# Designing an antibody Fv against a Lutibacter nucleoid-associated protein

Target, the nucleoid-associated protein from Lutibacter: MFGDLSEMMTKLKEAQVKIEETKKRLDTVLIDDEAGNGNIKVTVTANGIIKNISISENLKDREEIEDYLIIALNKSLQKASEIRENELAQAAKNGMPNIPGLDLLD

Starting Fv: VH: EVQLLESGGGLVQPGGSLRLSCAASGFIISEGTASWVRQAPGKGLELVSDISSALLGNATYYSDSVKDRFTISRDDSKNTLYLQMNSLRAEDTAVYYCTVMFPLGRVYWGQGTLVTVSS VL: DIQLTQSPSSLSASVGDRVTITCRASQSLYKYGDNKLHWYQQKPGKAPKLLIYRASRLQSGVPSRFSGSGSGTDFTLTISSLQPEDFATYYCQHYKSRPTTFGGGTKVEIK

A model of the two together, with the target as the first chain:
Amino acid sequence: MFGDLSEMMTKLKEAQVKIEETKKRLDTVLIDDEAGNGNIKVTVTANGIIKNISISENLKDREEIEDYLIIALNKSLQKASEIRENELAQAAKNGMPNIPGLDLLD
Amino acid sequence: EVQLLESGGGLVQPGGSLRLSCAASGFIISEGTASWVRQAPGKGLELVSDISSALLGNATYYSDSVKDRFTISRDDSKNTLYLQMNSLRAEDTAVYYCTVMFPLGRVYWGQGTLVTVSS
Amino acid sequence: DIQLTQSPSSLSASVGDRVTITCRASQSLYKYGDNKLHWYQQKPGKAPKLLIYRASRLQSGVPSRFSGSGSGTDFTLTISSLQPEDFATYYCQHYKSRPTTFGGGTKVEIK
């Protein structure tokens, strides 16, 4: 009993390390997106950190710029969230020990 | 140059059907919430139906006066909004406007198309 | 649903008069740092024209004699010196949440 529990706890800690390493790697995964026929372009990381915003000189109205920024940023942040969720789930599964019933919860 | 151009209005008998179209140019219609707003002769403005932006999940709304009779849809490949109107009644007589509103309230309006329901 | 009550329903005024129109919402229109209210002008046979957005911001190309004020549930459109081209019907609209609804309108007629 103690030997099996100790090994399981070690494997769980190894999974946690892989999850944290994946979180750090996701800072380098970039998502580009756009709105307003390309007049607003954005780049975010898979951790949801905004790295770049490009606004075309063709957009002169403040309200139009603000609307398209919201659209482009939310679109890219939604994609970032999906990538992050999938990558962290994979990191957790690759590091998890075989726990009885875990496959049934998937 | 932004434009919303409605079409498909006309004279129809009670119980009939019409399909309204609204062609958008100068912007991507699925980036905003697209609506049909009507105005009966001498009356105020009434929201008929809307469809939310693609980002917000294309969720539809219908006023109680048209629910189950009207269907809103958007064809993104044609950048066009539609309103299928079935089981038309005299009280549906109105000018129907196409509108698109962006997240912070910036709004575009079409010129309107007249629907007359008369026997 | 948020209901908007406009008053008066109609008024008569002379060129040069100060005109005040009110719009009262059944709940606060304040959300994300501003009030989600539009004011429109509509002339017969034409689509509504946006005058004021976010309750108090003047739309580009609209004369400075138009102004919007108010917050929360009580809003006012003011025309400081009425001009002949200002005879029209005026509507408020909220966009705080769906459905976006309109006030009943205020018809401004020349005396």

All structures and outcomes here are a structural model's predictions, unverified by measurement.

## Trial 1: H:Leu55 to Phe, L:Tyr53 to Asn

How do these swaps in the binder's sequentially numbered heavy (H:) and light (L:) chains alter the predicted interaction? It is enhanced, and this variant becomes the template, the best design so far.

In CDR-H2, H:Leu55 rests against the target's Asn74 and Lys75, and the larger Phe also reaches Gln78 (target residues carry no prefix). Framework residue L:Tyr53 hydrogen-bonds to Glu63, which Asn only grazes. However, L:Gln59 gains a hydrogen bond to Glu63, and L:Arg57 a salt bridge to Glu66. Either the wider packing or the rearranged polar contacts could explain the gain.

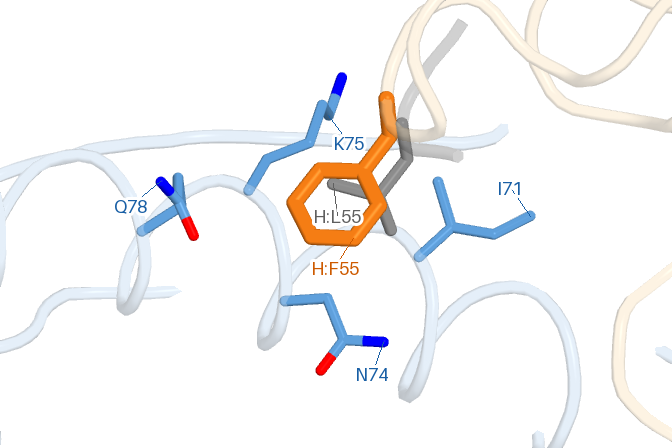
H:Leu55 to Phe beside Asn74, Lys75 and Gln78, with the old side chain gray, the new one orange and target residues blue. Each close-up shows one of several predicted models, with close polar atoms joined by dashes; some don't hold up in repeat predictions, and the text doesn't count them.

## Trial 2: H:Ile28 to Glu, H:Leu104 to Pro

Is this variant predicted to bind more tightly than the template? No, far less tightly.

In the template, H:Ile28 of CDR-H1 touches Asn37, while H:Leu104 of CDR-H3 lies against Glu66 and Ile70 and bonds to Asp67 through its backbone. The variant cannot be placed reliably. Proline lacks a backbone NH to donate, and Glu brings negative charge to an acidic target, so both are suspects.

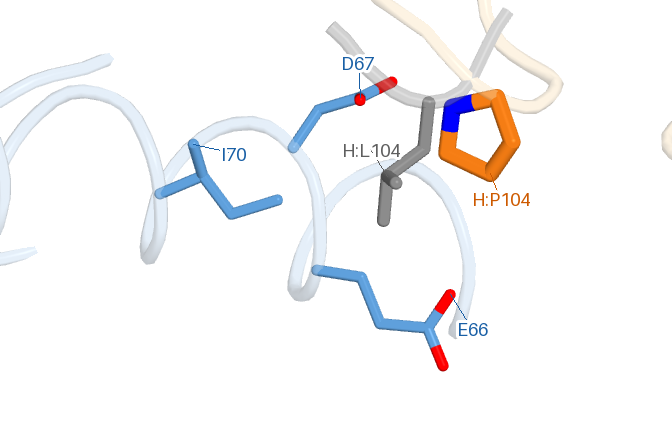
H:Leu104 to Pro, overlaid on the template's pose near Glu66, Asp67 and Ile70.

## Trial 3: H:Glu31 to His, H:Phe55 to Tyr

Does this pair gain or lose predicted affinity? It loses a great deal.

H:Glu31 in CDR-H1 nestles against Ala35 and Ile71 and hydrogen-bonds to the Gly36 backbone, despite the like charge of nearby Glu34. His may break that fit, while Tyr adds a hydroxyl to the ring facing Asn74, Lys75 and Gln78. Without a dependable pose, the cause stays open.

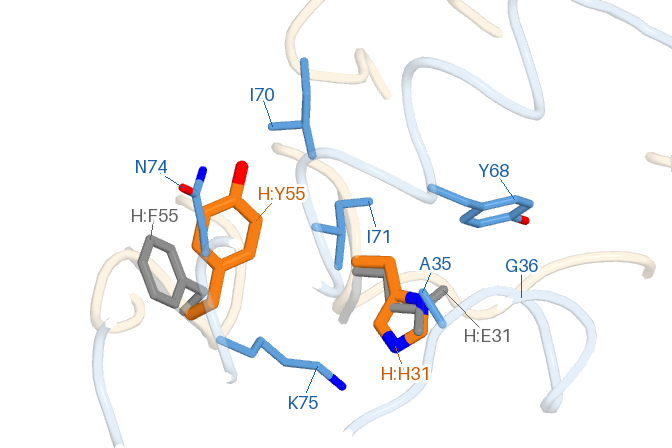
H:Glu31 to His and H:Phe55 to Tyr, with Ala35, Gly36, Ile71, Asn74 and Lys75.

## Trial 4: H:Phe102 to Lys, H:Arg106 to Asn

After these CDR-H3 swaps, does predicted binding go down? Yes, it goes down.

H:Phe102 covers Asp67, Tyr68 and Ile71, whereas Lys adds a hydrogen bond to Tyr68 but loses Ile71. H:Arg106 lies along Glu63 and Glu64 and forms a salt bridge with Asp67; Asn instead hydrogen-bonds to Asp67 and the Glu63 backbone. CDR-H1 contacts also shift. The new bonds apparently cannot repay the lost ring and salt bridge.

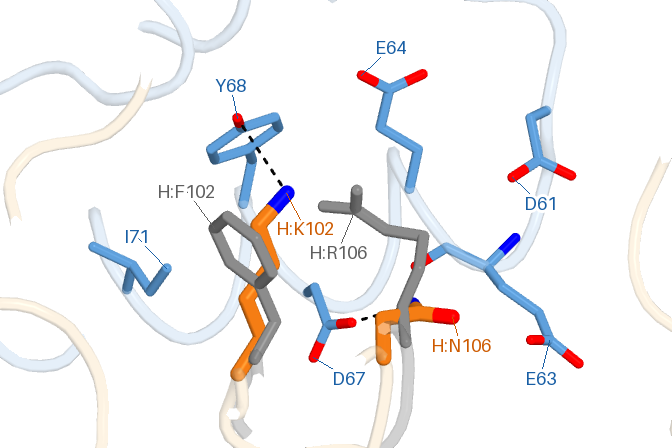
H:Phe102 to Lys and H:Arg106 to Asn, with Glu63, Glu64, Asp67, Tyr68 and Ile71.

## Trial 5: H:Phe55 to Thr, H:Arg106 to Asn

What do these swaps do to the modelled interaction? They diminish it.

The small Thr keeps Asn74 but no longer reaches Lys75 or Gln78. H:Asn106 holds Asp67 by a backbone hydrogen bond in place of the salt bridge. Although H:Glu31 now pairs with Lys75, the shorter side chains cover less of the helix, a plausible reason for the loss.

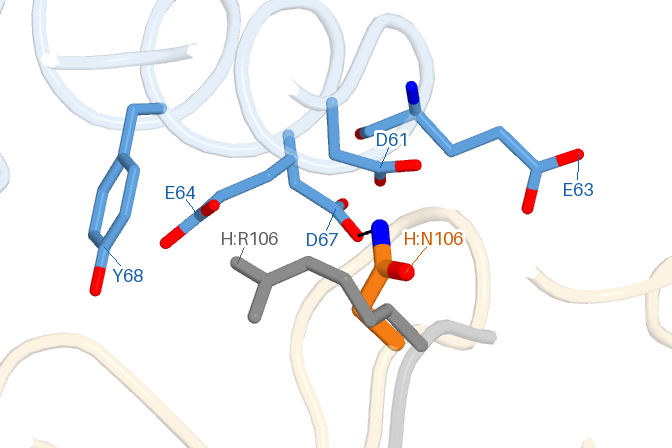
H:Arg106 to Asn near Glu63, Glu64 and Asp67.

## Trial 6: H:Glu31 to Tyr, L:Arg57 to Val

Should we expect tighter binding than the template's? No, the prediction is much weaker binding.

In the template, L:Arg57 of CDR-L2 forms salt bridges with Glu63 and Glu66, though it sits near the positive Arg62. Val cannot pair with acids, and bulky Tyr may not fit where H:Glu31 meets Ala35 and Gly36. Both explanations are tentative, since no convincing pose emerges.

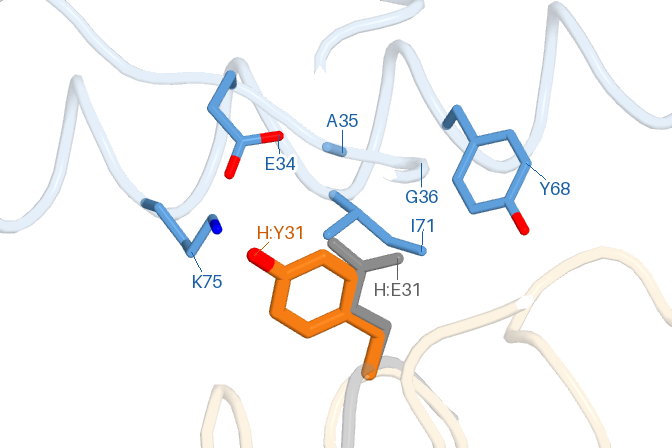
H:Glu31 to Tyr, overlaid on the template's pose near Glu34, Ala35, Gly36 and Ile71.

## Trial 7: H:Ile28 to Leu, H:Pro103 to Val

Is computed affinity gained or lost here? It is lost, by a wide margin.

H:Pro103 in CDR-H3 sits against Asp67, Ile70 and Ile71, of which Val retains only Ile70. H:Leu28 scarcely reaches Asn37, where Ile made contact. Both positions remain hydrophobic, which suggests that shape matters, perhaps including proline's restraint of the loop.

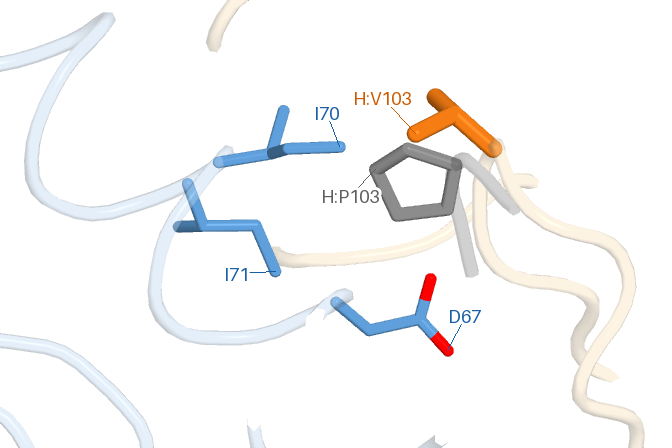
H:Pro103 to Val beside Asp67, Ile70 and Ile71.

## Trial 8: H:Glu31 to Met, H:Phe55 to His

Does modelled binding fall after these swaps? Yes, it falls sharply.

The variant has no trustworthy placement. Met removes the like charge near Glu34, but also the carboxylate suited to bonding with the Gly36 backbone. His offers Asn74, Lys75 and Gln78 a smaller, more polar ring than Phe. Either change could be responsible.

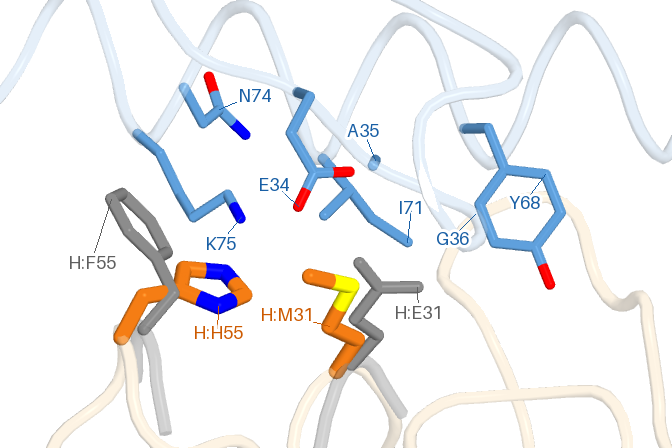
H:Glu31 to Met and H:Phe55 to His, overlaid on the template's pose near Glu34, Gly36, Asn74 and Lys75.

## Trial 9: L:Asn53 to Tyr, L:Arg54 to Tyr

How does this pair change the predicted interaction? It is greatly diminished.

The binder adopts a different pose. L:Arg54 in CDR-L2 bridges Glu63 and Glu66 in the template, whereas Tyr hydrogen-bonds to Glu64. L:Tyr53 finds no lasting contact, where Asn brushed Glu63. Losing a positive charge at this acidic patch may be what unseats the original arrangement.

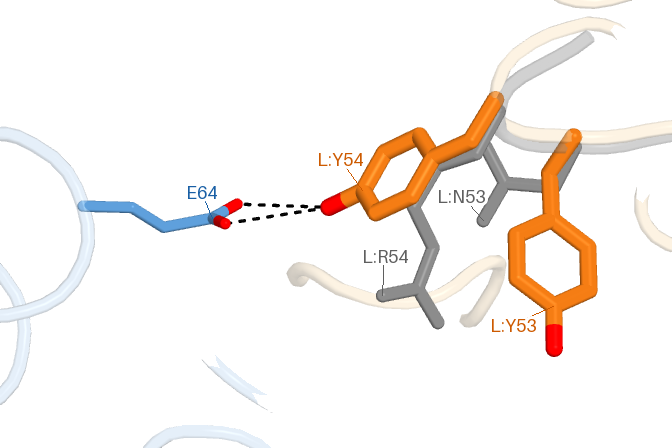
L:Asn53 to Tyr and L:Arg54 to Tyr with Glu64, the old binder overlaid on the new pose.

## Trial 10: H:Phe102 to Tyr, L:Asn53 to Tyr

Does this variant bind more tightly in the model? No, much less tightly.

H:Tyr102 meets Asp67, Tyr68 and Ile71, just as Phe does. L:Tyr53 settles against Glu63, while the bonds from L:Arg57 to Glu66 and from L:Gln59 to Glu63 disappear. That undoes gains from trial 1, and the added hydroxyl on H:Tyr102 may be costly to bury, but the contacts do not fully explain so large a drop.

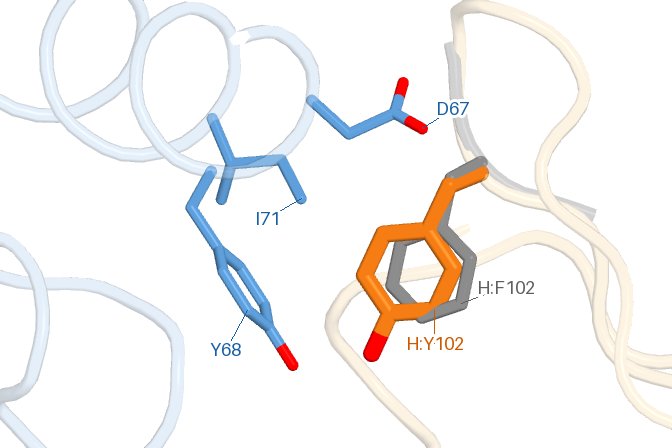
H:Phe102 to Tyr beside Asp67, Tyr68 and Ile71.

## Trial 11: H:Glu31 to Asn, L:Arg54 to Lys

Do these swaps raise or lower predicted affinity? They lower it severely.

No credible pose is found. Asn is neutral and shorter than Glu, so it may miss Gly36. Lys keeps the positive charge but lacks the broad guanidinium group with which L:Arg54 spans Glu63 and Glu66. Geometry may matter at either site.

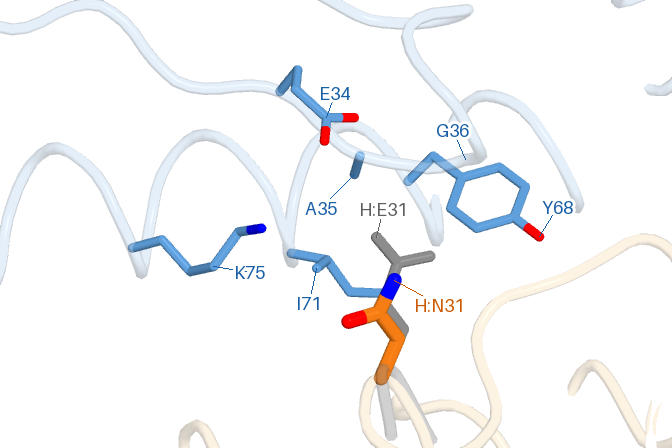
H:Glu31 to Asn, overlaid on the template's pose near Glu34, Ala35, Gly36 and Ile71.

## Trial 12: H:Ile28 to Ala, H:Phe102 to Trp

With this pair, does computed binding decline? Yes, steeply.

Ala loses the contact with Asn37. Trp, although larger than Phe, keeps only Asp67 and gives up Tyr68 and Ile71. H:Glu31 also leaves Ala35 and Gly36 and bonds to Tyr68. Perhaps the indole is too large to seat properly, though the shortened CDR-H1 side chain could contribute.

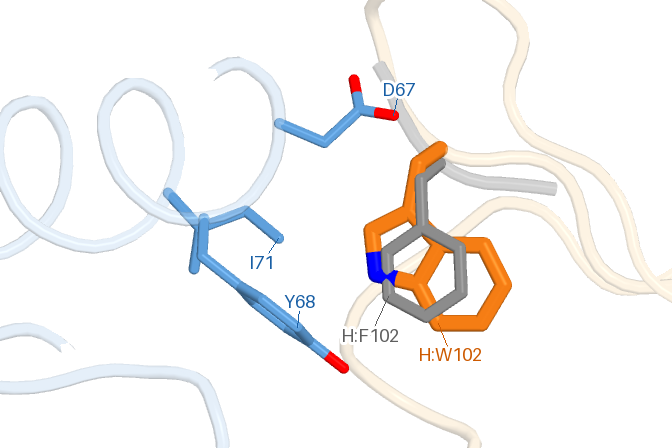
H:Phe102 to Trp beside Asp67, Tyr68 and Ile71.

## Trial 13: H:Phe102 to Leu, L:Arg57 to Ser

What becomes of the predicted interaction now? It is strongly diminished.

The model cannot position this variant with confidence. Leu lacks the flat ring that H:Phe102 presents to Tyr68 and Ile71, and Ser cannot reproduce the salt bridges from L:Arg57 to Glu63 and Glu66. Packing and charge pairing may both suffer.

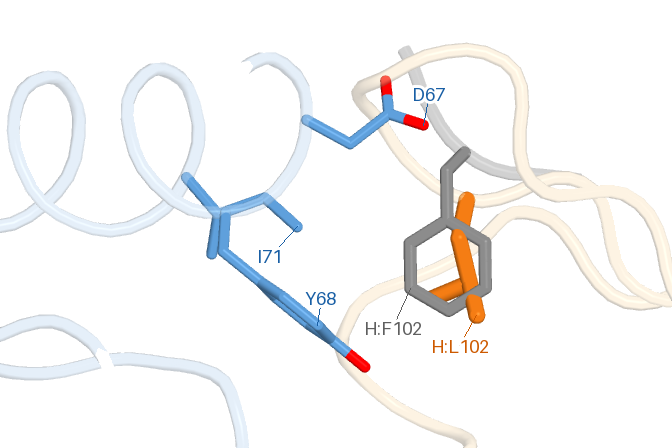
H:Phe102 to Leu, overlaid on the template's pose near Asp67, Tyr68 and Ile71.

## Trial 14: H:Ile28 to Thr, H:Arg106 to Leu

Is this variant expected to hold the target more tightly? No, about as tightly, and the template stays unchanged.

Thr hydrogen-bonds to Asn37, which Ile simply touched. H:Leu106 forfeits the salt bridge but lies along Glu63, Glu64 and Asp67, and both its backbone and that of H:Gly105 bond to Asp67. H:Glu31 also pairs with Lys75. The H:Arg106 salt bridge thus seems replaceable when other contacts compensate.

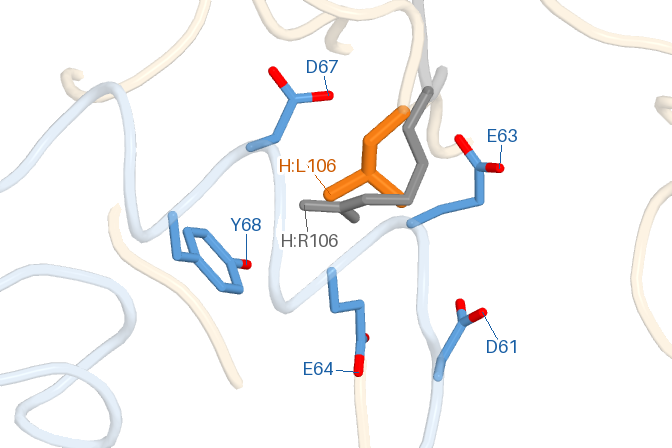
H:Arg106 to Leu near Glu63, Glu64 and Asp67.

## Trial 15: H:Phe102 to Leu, L:Arg54 to Gln

Does this variant gain or lose modelled affinity? It loses heavily.

Again the pose is unresolved. Gln can hydrogen-bond, but has no charge to offer Glu63 and Glu66, and Leu removes the ring beside Tyr68 and Ile71. The echo of trial 13 casts suspicion on H:Leu102, yet both variants also remove a light-chain arginine.

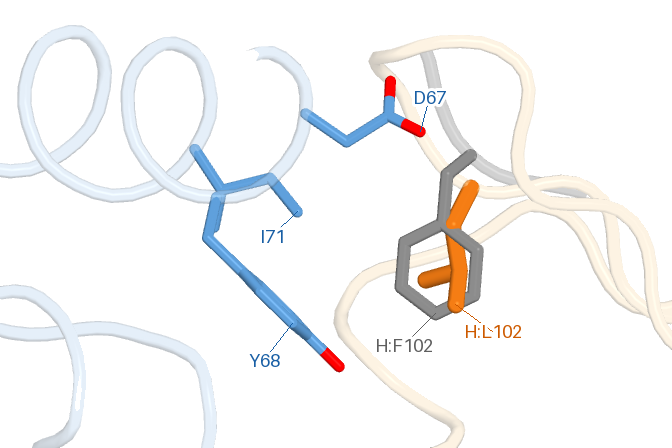
H:Phe102 to Leu, superimposed on the template's pose with Asp67, Tyr68 and Ile71.

## Trial 16: H:Ile28 to Arg, H:Leu104 to Ile

After these swaps, does predicted binding go down? No, it goes up instead, and both enter the template.

H:Arg28 keeps the contact with Asn37, adds a hydrogen bond to it and forms a salt bridge with Glu34, though it approaches the positive Lys75. H:Ile104 preserves the backbone bond to Asp67, and its packing shifts from Glu66 and Ile70 to Glu63, Glu66 and Asp67. L:Arg57 loses its bridge to Glu66. The new charge pair is an appealing explanation, but neither swap is tested alone.

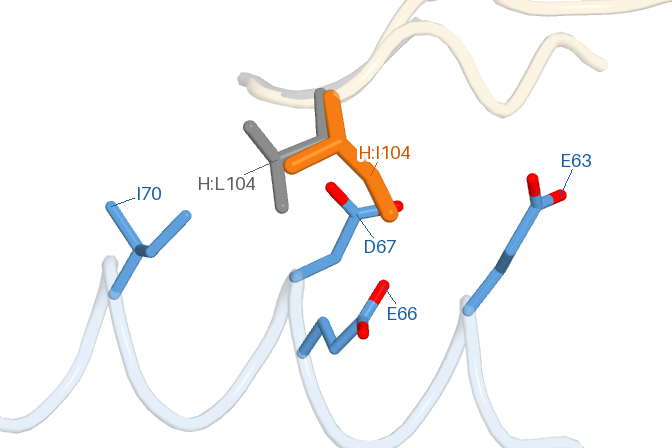
H:Leu104 to Ile beside Glu63, Glu66, Asp67 and Ile70.

## Trial 17: H:Phe102 to Val, H:Pro103 to Leu

How do these neighbouring swaps alter the computed interaction? It is greatly diminished, and the template stands.

In the template, these residues together cover Asp67, Tyr68, Ile70 and Ile71. The variant yields no reliable pose. Val shortens the reach and Leu frees the backbone, which may spoil the loop's fit against the helix.

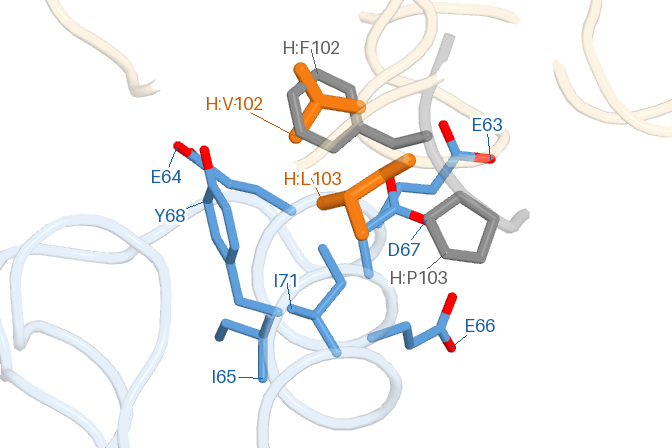
H:Phe102 to Val and H:Pro103 to Leu, overlaid on the template's pose near Asp67, Tyr68 and Ile71.

## The resulting design

The best design overall comes from trial 16. It carries H:Ile28 to Arg, H:Leu55 to Phe, H:Leu104 to Ile and L:Tyr53 to Asn, and is predicted to bind better than the starting Fv, with moderate confidence in its interface.

Its sequence: VH: EVQLLESGGGLVQPGGSLRLSCAASGFRISEGTASWVRQAPGKGLELVSDISSAFLGNATYYSDSVKDRFTISRDDSKNTLYLQMNSLRAEDTAVYYCTVMFPIGRVYWGQGTLVTVSS VL: DIQLTQSPSSLSASVGDRVTITCRASQSLYKYGDNKLHWYQQKPGKAPKLLINRASRLQSGVPSRFSGSGSGTDFTLTISSLQPEDFATYYCQHYKSRPTTFGGGTKVEIK

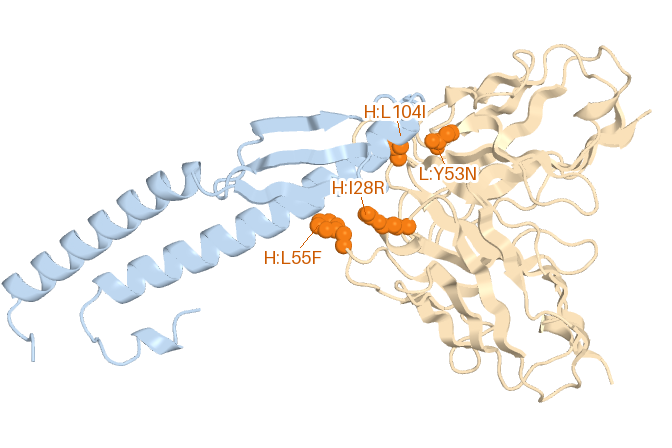
The whole final complex, with the target pale blue, the binder pale orange and side chains that differ from the start as orange spheres.

## What does this target want from a binder?

Because every swap comes paired, preferences at single positions are inferences. At the centre, the predictions favor a hydrophobic CDR-H3 fitted to the helix, with H:Phe102 and H:Pro103 covering Asp67, Tyr68, Ile70 and Ile71, and H:Ile104 offering a backbone NH to Asp67. H:Arg106 pairs with Asp67 too, though Leu is tolerated there alongside H:Thr28.

Around that centre, they favor positive charge facing the target's acids: L:Arg54 at Glu63 and Glu66, and H:Arg28 at Glu34. The polar L:Asn53 and L:Gln59 hydrogen-bond to Glu63 in the final design. H:Phe55 supplies a broad ring for Asn74, Lys75 and Gln78. H:Glu31 appears worth keeping for its bond to the Gly36 backbone, despite nearby Glu34.

The predictions disfavor every tested variant that replaces H:Glu31, H:Phe55, H:Phe102, H:Pro103, L:Arg54 or L:Arg57, even with similar residues. They also argue against H:Asn106, a return to L:Tyr53, and H:Glu28 combined with H:Pro104. Overall, they favor preserving the shape of the hydrophobic centre while extending packing and charge pairing at its edges.